A nanobody against an AraC/XylS-type helix-turn-helix protein

The target is an HTH araC/xylS-type domain-containing protein from Mycolicibacterium: MNSLLHLQPSNYHGDFVRPSERATLRVVRDAIEYIDAHLAEPLTMKTIANNIHMSIRSIQQGFRTQLGVTPIAYVRERRLVRVHDELADALPSDGAKVTAIATRWGFAHLGSFAAEYRKRWGESPSETLRR

The starting nanobody is: QVQLQESGGGLVQPGGSLRLSCAASGTGRHIYNLGWYRQAPGKERELVASITLGGITNYAESVEGRFTISRDNVKNTLYLQMNSLKPEDTAMYYCRDRVFDSWGQGTQVTVSS

A model of the two together, with the target as the first chain:
């Protein structure tokens, strides 16, 4: 490998990235943009890969190296944030329901959702809504 | 897209401590692979520490053991705890999302007697 890139100071400026890392970042960016734009819809690795024209393996590898999480774990995290933001923004007079909001964001099993929500936010979804 | 705002800089004596914060706001997008960078007068900007969404950390040799990077996913905030500060740590400190290459405006840290 004797790569001159990581042994040469001129290739190691603050913002410098290797060509392979630059390609990996593009895969990760494209996947994030697609996922975030389609969070309320069914998302599978196949759907994501097909729509951004990348292999499933490259997406999984990019997420592991650049984000430290799997793509599916990323999807669930983003959905939890969307539920939280909607609950926090709801007015008391809106009649908002935790179950409707969680279901709209793709959480089918409300018991496990509530547990994940509490782990992430330190309070129950109902407590966020009542604030 | 995401807006990054640093705070917590200031003047401190050698051996002192500071805690920098970087708040993420804007389009509701989370911060993905966060880094603290610093730039001393007349020098190039350098990576100080980074942390991924999943919590994997990396540190420059010059700060390892003295600085601790962390993130609070509830507050969407990145932190840099700086202990045992030295005059050579004097710099403008910047927060960056390394995936989307978004930068904050910086916060000044000055370590002097």
């Amino acid at each position: 490998m004797n790569s001159l890139l990581h042994l040469q100071p001129s290739n190691y400026h603050g913002d410098f990235v290797r060509p392979s890392e630059r390609a990996t970042l593009r895969v990760v960016r494209d996947a994030i943009e697609y996922i975030d734009a389609h969070l309320a819809e069914p998302l599978t690795m196949k759907t994501i890969a097909n729509n951004i024209h990348m292999s499933i393996r490259s997406i999984q590898q990019g997420f592991r190296t650049q984000l430290g999480v799997t793509p599916i774990a990323y999807v669930r995290e983003r959905r939890l944030v969307r539920v939280h933001d909607e609950l926090a923004d709801a007015l008391p007079s809106d009649g908002a329901k935790v179950t409707a909001i969680a279901t709209r964001w793709g959480f089918a099993h409300l018991g496990s959702f509530a547990a994940e929500y509490r782990k992430r936010w330190g309070e129950s979804p109902s407590e966020t809504l009542r604030r | 897209q995401v807006q990054l705002q640093e705070s917590g800089g200031g003047l401190v004596q050698p051996g002192g401590s500071l805690r920098l914060s970087c708040a993420a706001s804007g389009t509701g997008r989370h911060i993905y692979n966060l880094g603290w960078y610093r730039q001393a007068p007349g020098k190039e900007r350098e990576l100080v520490a980074s942390i991924t969404l999943g919590g994997i950390t990396n540190y420059a040799e010059s700060v390892e053991g003295r600085f601790t990077i962390s993130r609070d996913n509830v507050k969407n905030t990145l932190y840099l705890q700086m202990n045992s500060l030295k005059p050579e740590d004097t710099a403008m400190y910047y927060c960056r999302d390394r995936v989307f290459d978004s930068w904050g405006q910086g916060t000044q840290v000055t370590v002097s007697s």

The site is mostly helical. The nanobody's CDR1 lies against the target's Ile32, Tyr74 and Arg78, CDR2 meets Leu67 at a helix end, and CDR3 covers Arg29 and Glu33. I number each chain sequentially, without an antibody scheme. All the structures and effects I describe are computed rather than measured. Each round makes substitutions in the parent, the best nanobody so far.

We begin with G28P, T52I, G54K and F100L. Computationally, this binder binds far less favorably than the parent. Its Thr52 and Gly54 had hydrogen-bonded to the backbone of target Leu67. Both bonds go, along with a third from Leu53, and the nanobody shifts. Its Leu100 only grazes target Ile32, where phenylalanine covered three residues, so several losses may contribute.

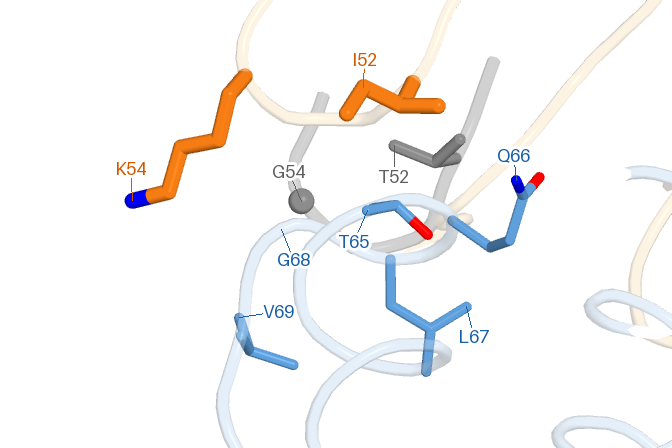
T52I and G54K near target Gln66, Leu67 and Gly68, with old side chains gray, new ones orange and target residues blue. In every panel, a dashed line is a polar contact in that particular model; a bond that most other predictions lack is treated as absent in the text.

Following R29K, Y32F, G54N and V99A, the target is predicted to be bound far more weakly. No reliable pose emerges. Phenylalanine lacks the hydroxyl that binder Tyr32 offered target Tyr74, and asparagine may not tolerate glycine's backbone shape, but I cannot separate these effects.

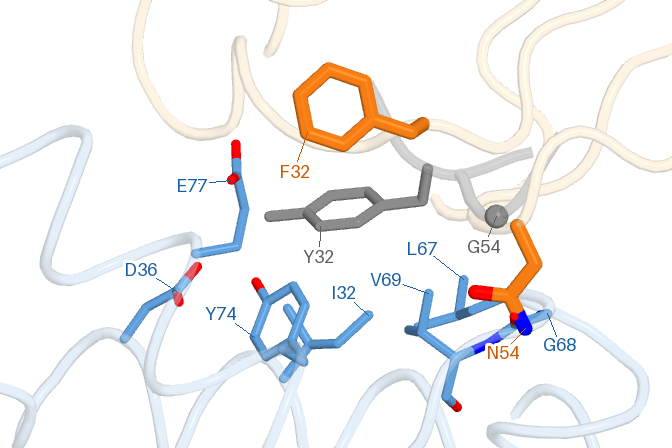
Y32F and G54N, overlaid on the parent's pose, near target Leu67 and Tyr74.

Next comes F100W alone, and my prediction is that it leaves binding about unchanged. The pose moves, and the larger ring keeps target Arg29 and Glu33 while letting go of Ile32. Either ring can apparently rest on the aliphatic stems of those charged residues. The parent stays.

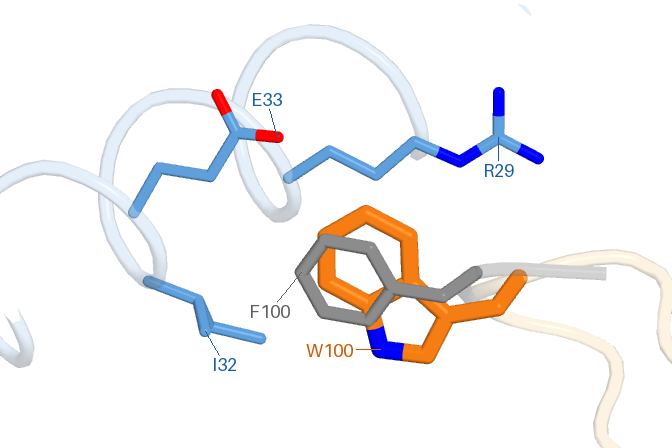
F100W beside target Arg29, Ile32 and Glu33.

With G28N, R96M, V99F and F100Y, computed binding is much poorer. The binder's Phe99 finds a greasy patch on target Leu25, Val28, Arg29 and Ile32, but its Tyr100 loses steady contact as the pose changes. The two rings may compete for one surface.

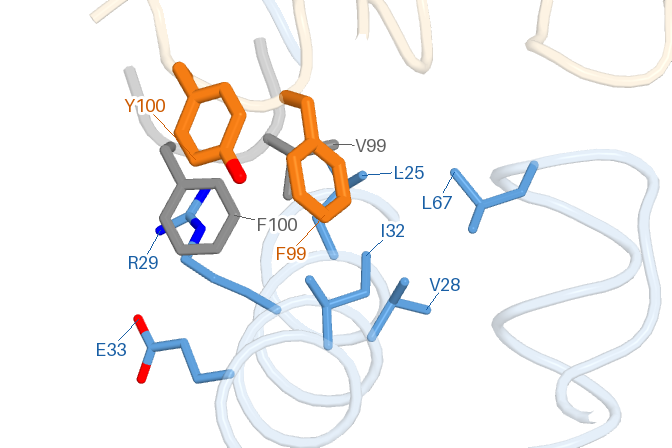
V99F and F100Y near target Leu25, Val28, Arg29 and Ile32.

After G28R, Y32F, R98K and V99P, we expect weaker binding. The binder's Arg28 and Lys98 form salt bridges to target Asp36 and Glu21. However, the nanobody repositions, its Phe32 moves to target Glu77, and its Thr52 and Val99 hydrogen bonds disappear; proline has no backbone NH to donate. The new charge pairs seem insufficient compensation.

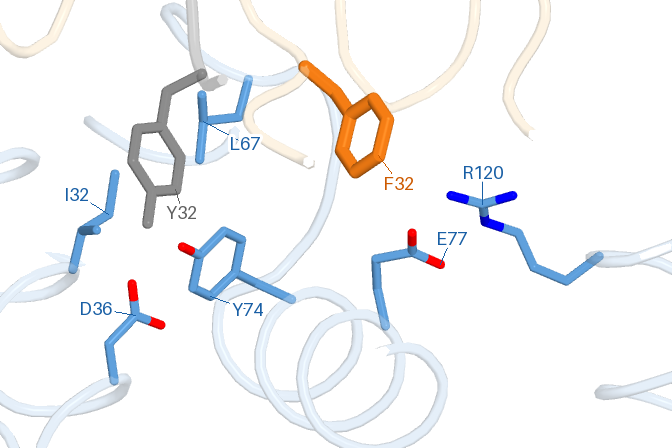
Y32F among target Ile32, Leu67, Tyr74 and Glu77.

Now take Y32L, which I predict strengthens binding. Leucine gives up the hydrogen bond to target Tyr74 and the contact with Ile32, yet still nestles against Leu67 and Tyr74. Binder Leu53 also gains target Val69. Perhaps the smaller side chain lets these hydrophobic surfaces settle together. This becomes the parent.

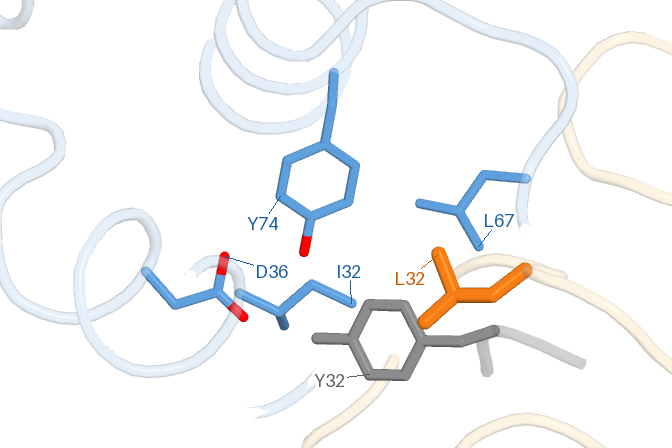
Y32L beside target Ile32, Leu67 and Tyr74.

The binder carrying L32A, N33R, L53K and F100T binds far less well in the calculation. It has no dependable pose. Together, these substitutions remove three hydrophobic side chains and the asparagine bonded to target Gln66's backbone, plausibly leaving too little to hold the site.

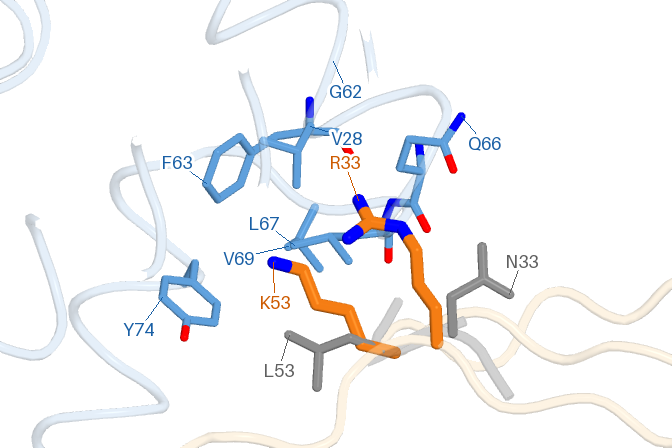
N33R and L53K, overlaid on the parent's pose, near target Gln66, Leu67 and Val69.

Following H30I, the target should be bound better, according to the prediction. Histidine touched and hydrogen-bonded to target Arg78. Isoleucine trades that bond for packing across Glu77, Arg78 and Val81. A valine and the stems of two charged residues offer a fairly nonpolar surface, which probably suits it. We carry H30I forward.

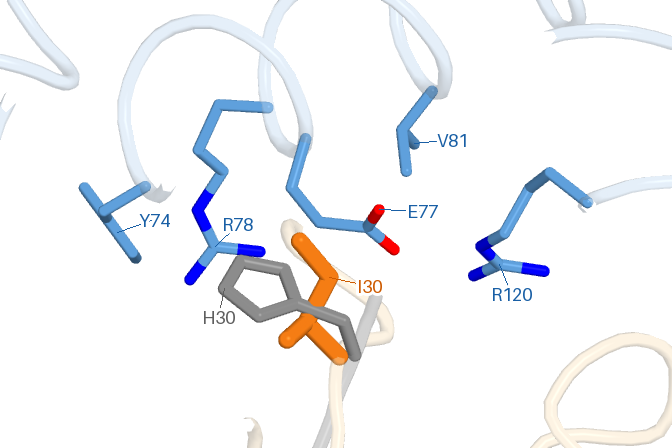
H30I against target Glu77, Arg78 and Val81.

For L53V, my expectation is that binding weakens sharply. Valine touches target Leu67 and Val69, but the backbone hydrogen bond from this position to Leu67 is lost and the pose slips. Branching close to the main chain may disturb how CDR2 lines up.

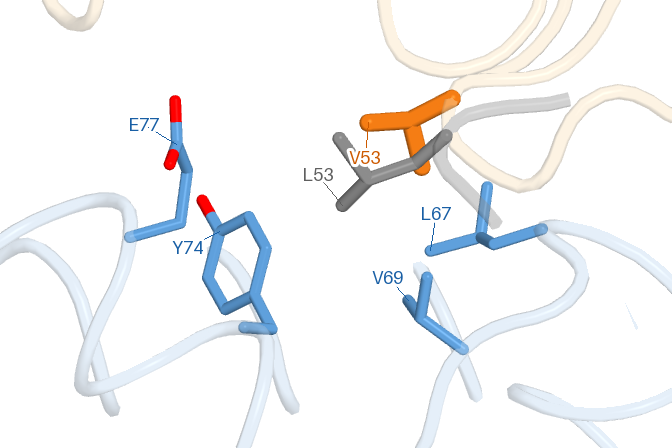
L53V near target Leu67, Val69 and Tyr74.

Computationally, R98I compares unfavorably with the parent. This CDR3 arginine only brushed target Leu25, and isoleucine only brushes Leu25 and Arg29. The contacts do not explain the decline.

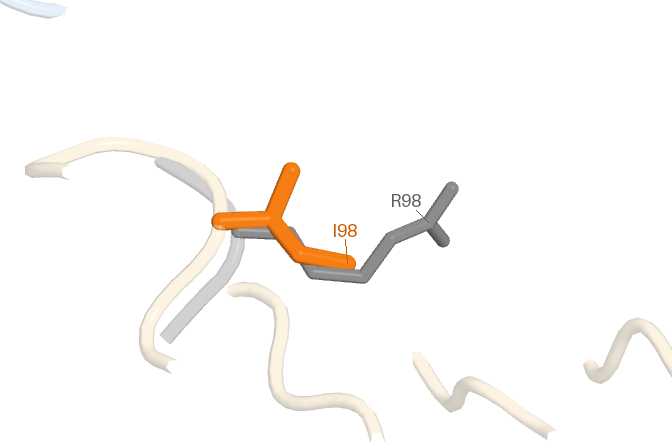
R98I, with no target residue close enough to draw.

With L32I, I56L, R96H and V99A, the target is predicted to be held much more weakly. No trustworthy pose is found. Each substitution looks modest, but they span all three binding loops, and none can be blamed individually.

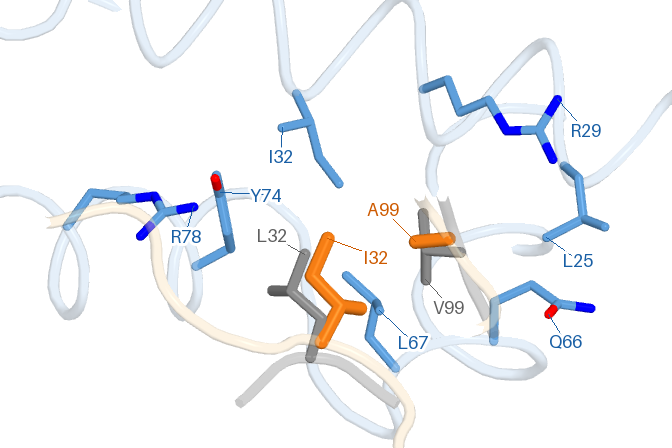
L32I and V99A, overlaid on the parent's pose, near target Arg29, Leu67 and Tyr74.

Then R96S, which I predict weakens binding greatly. Neither residue steadily touches the target. Elsewhere, binder Arg29 loses its salt bridge to target Asp85 and binder Leu32 leaves Leu67, although other contacts form. The arginine at 96 may support the loops indirectly.

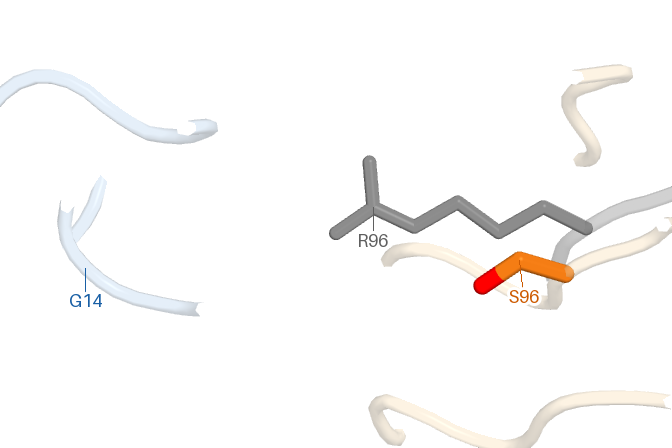
R96S near target Gly14.

The binder carrying R29Y, I31L, L34M and F100W has more favorable computed binding. Its Trp100 adds target Glu33 to the Arg29 and Ile32 that phenylalanine touched. The three new CDR1 residues make no lasting contact, the bridge to target Asp85 goes, and binder Ile30 leaves Glu77. These contacts hardly account for the gain. All four substitutions pass into the parent.

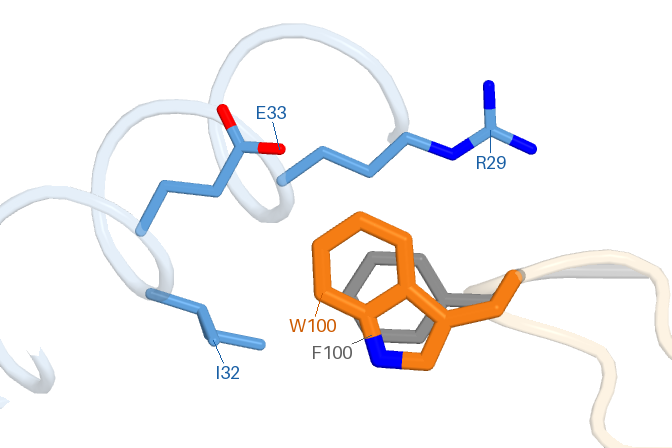
F100W against target Arg29, Ile32 and Glu33.

Following I30Y, N33D, I56L and R96H, predicted binding falls steeply. The binder's Tyr30 reaches target Val81 as well as Arg78, but its Asp33 loses asparagine's hydrogen bond to the Gln66 backbone, and the pose shifts. Aspartate cannot donate to a carbonyl, which may matter, though binder Arg96 is gone too.

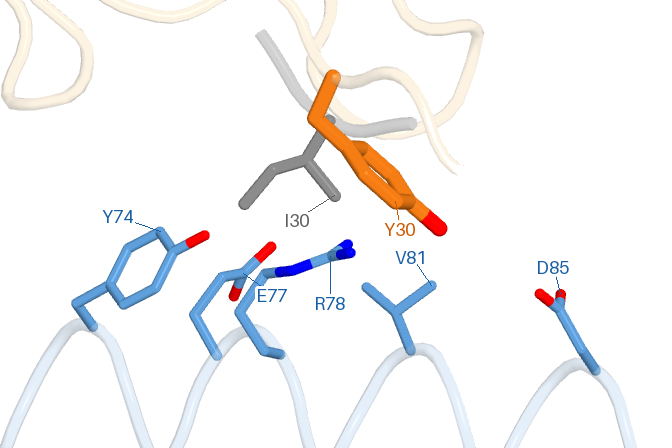
I30Y near target Glu77, Arg78 and Val81.

I expect the reversal W100F to leave binding much the same. Phenylalanine keeps target Arg29 and Ile32 and drops Glu33. This suggests the earlier four-substitution gain owes more to its CDR1 changes than to tryptophan. The parent keeps Trp100.

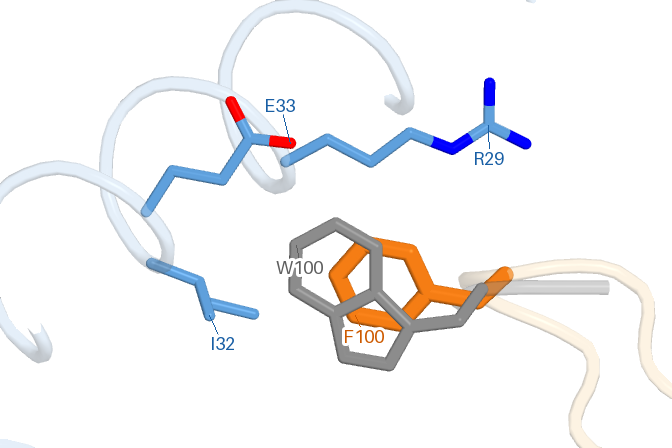
W100F beside target Arg29, Ile32 and Glu33.

Computationally, G28N, I30Y, L32H and W100F together bind far worse than the parent. Binder Tyr30 hydrogen-bonds to target Glu77 and packs broadly, while binder His32 settles on Ile32 in place of leucine's light contacts with Ile32, Leu67 and Tyr74. Since W100F alone is neutral, I suspect CDR1, though the contacts show no obvious defect.

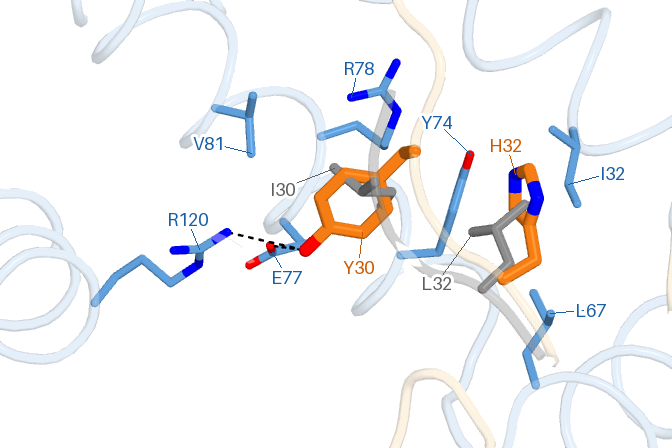
I30Y and L32H near target Ile32, Tyr74, Glu77 and Arg78.

After T52W, I56Q, W100E and D101R, the target is predicted to be bound less well. In a shifted pose, binder Trp52 spreads over target Thr65 through Gly68 but loses threonine's hydrogen bond, while Gln56 gains one to Gly68. The binder's Glu100 abandons the patch tryptophan covered, and its Arg101 sits near target Arg29, where like charges may repel.

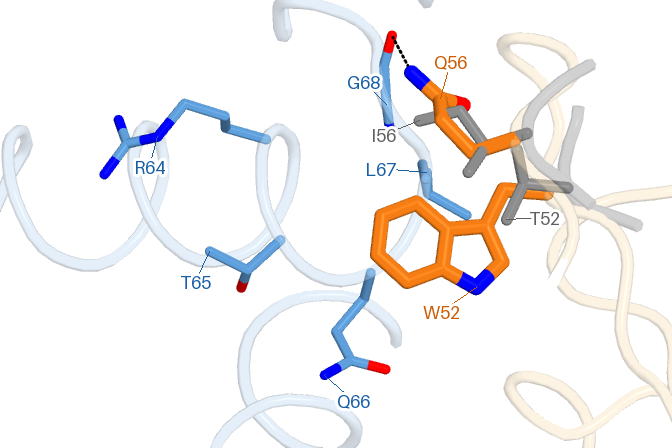
T52W and I56Q beside target Thr65, Gln66, Leu67 and Gly68.

The best design carries R29Y, H30I, I31L, Y32L, L34M and F100W. It has a confidently modelled interface and is predicted to bind far better than the starting nanobody: QVQLQESGGGLVQPGGSLRLSCAASGTGYILLNMGWYRQAPGKERELVASITLGGITNYAESVEGRFTISRDNVKNTLYLQMNSLKPEDTAMYYCRDRVWDSWGQGTQVTVSS

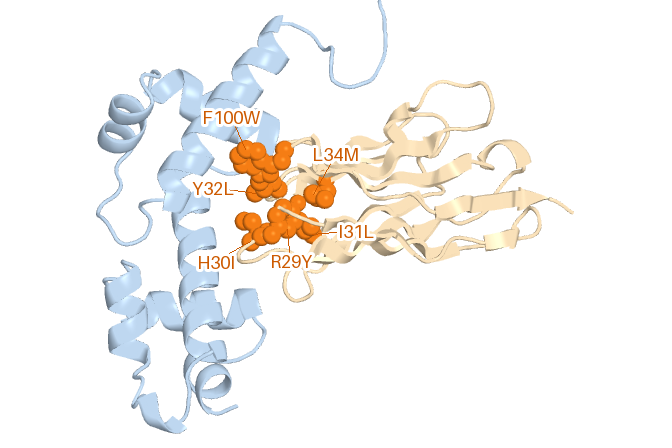
The final complex, with the target pale blue, the binder pale orange and side chains that differ from the start as orange spheres.

So what does this target want? The predictions favor hydrogen bonds to the backbone of its Gln66 and Leu67, supplied by the binder's Asn33, Thr52, Leu53 and Gly54, with Leu53 also packing against target Leu67, Val69 and Tyr74. In CDR1, they favor aliphatic side chains: isoleucine at 30 against target Arg78, and leucine at 32, although its final contacts are light. In CDR3, they favor Val99 with its backbone bonded to target Arg29, and phenylalanine or tryptophan at 100 over target Arg29 and Ile32. The binder's framework helps too, with Asn73 at target Arg120, Val74 at Trp121 and Glu44 at His13.

The predictions argue against valine at binder position 53, serine at 96 and isoleucine at 98, even though those last two positions scarcely meet the target. Small or polar residues at 100 also fare poorly, but only in combinations. Above all, they discourage trading the established backbone bonds for extra bulk or new salt bridges.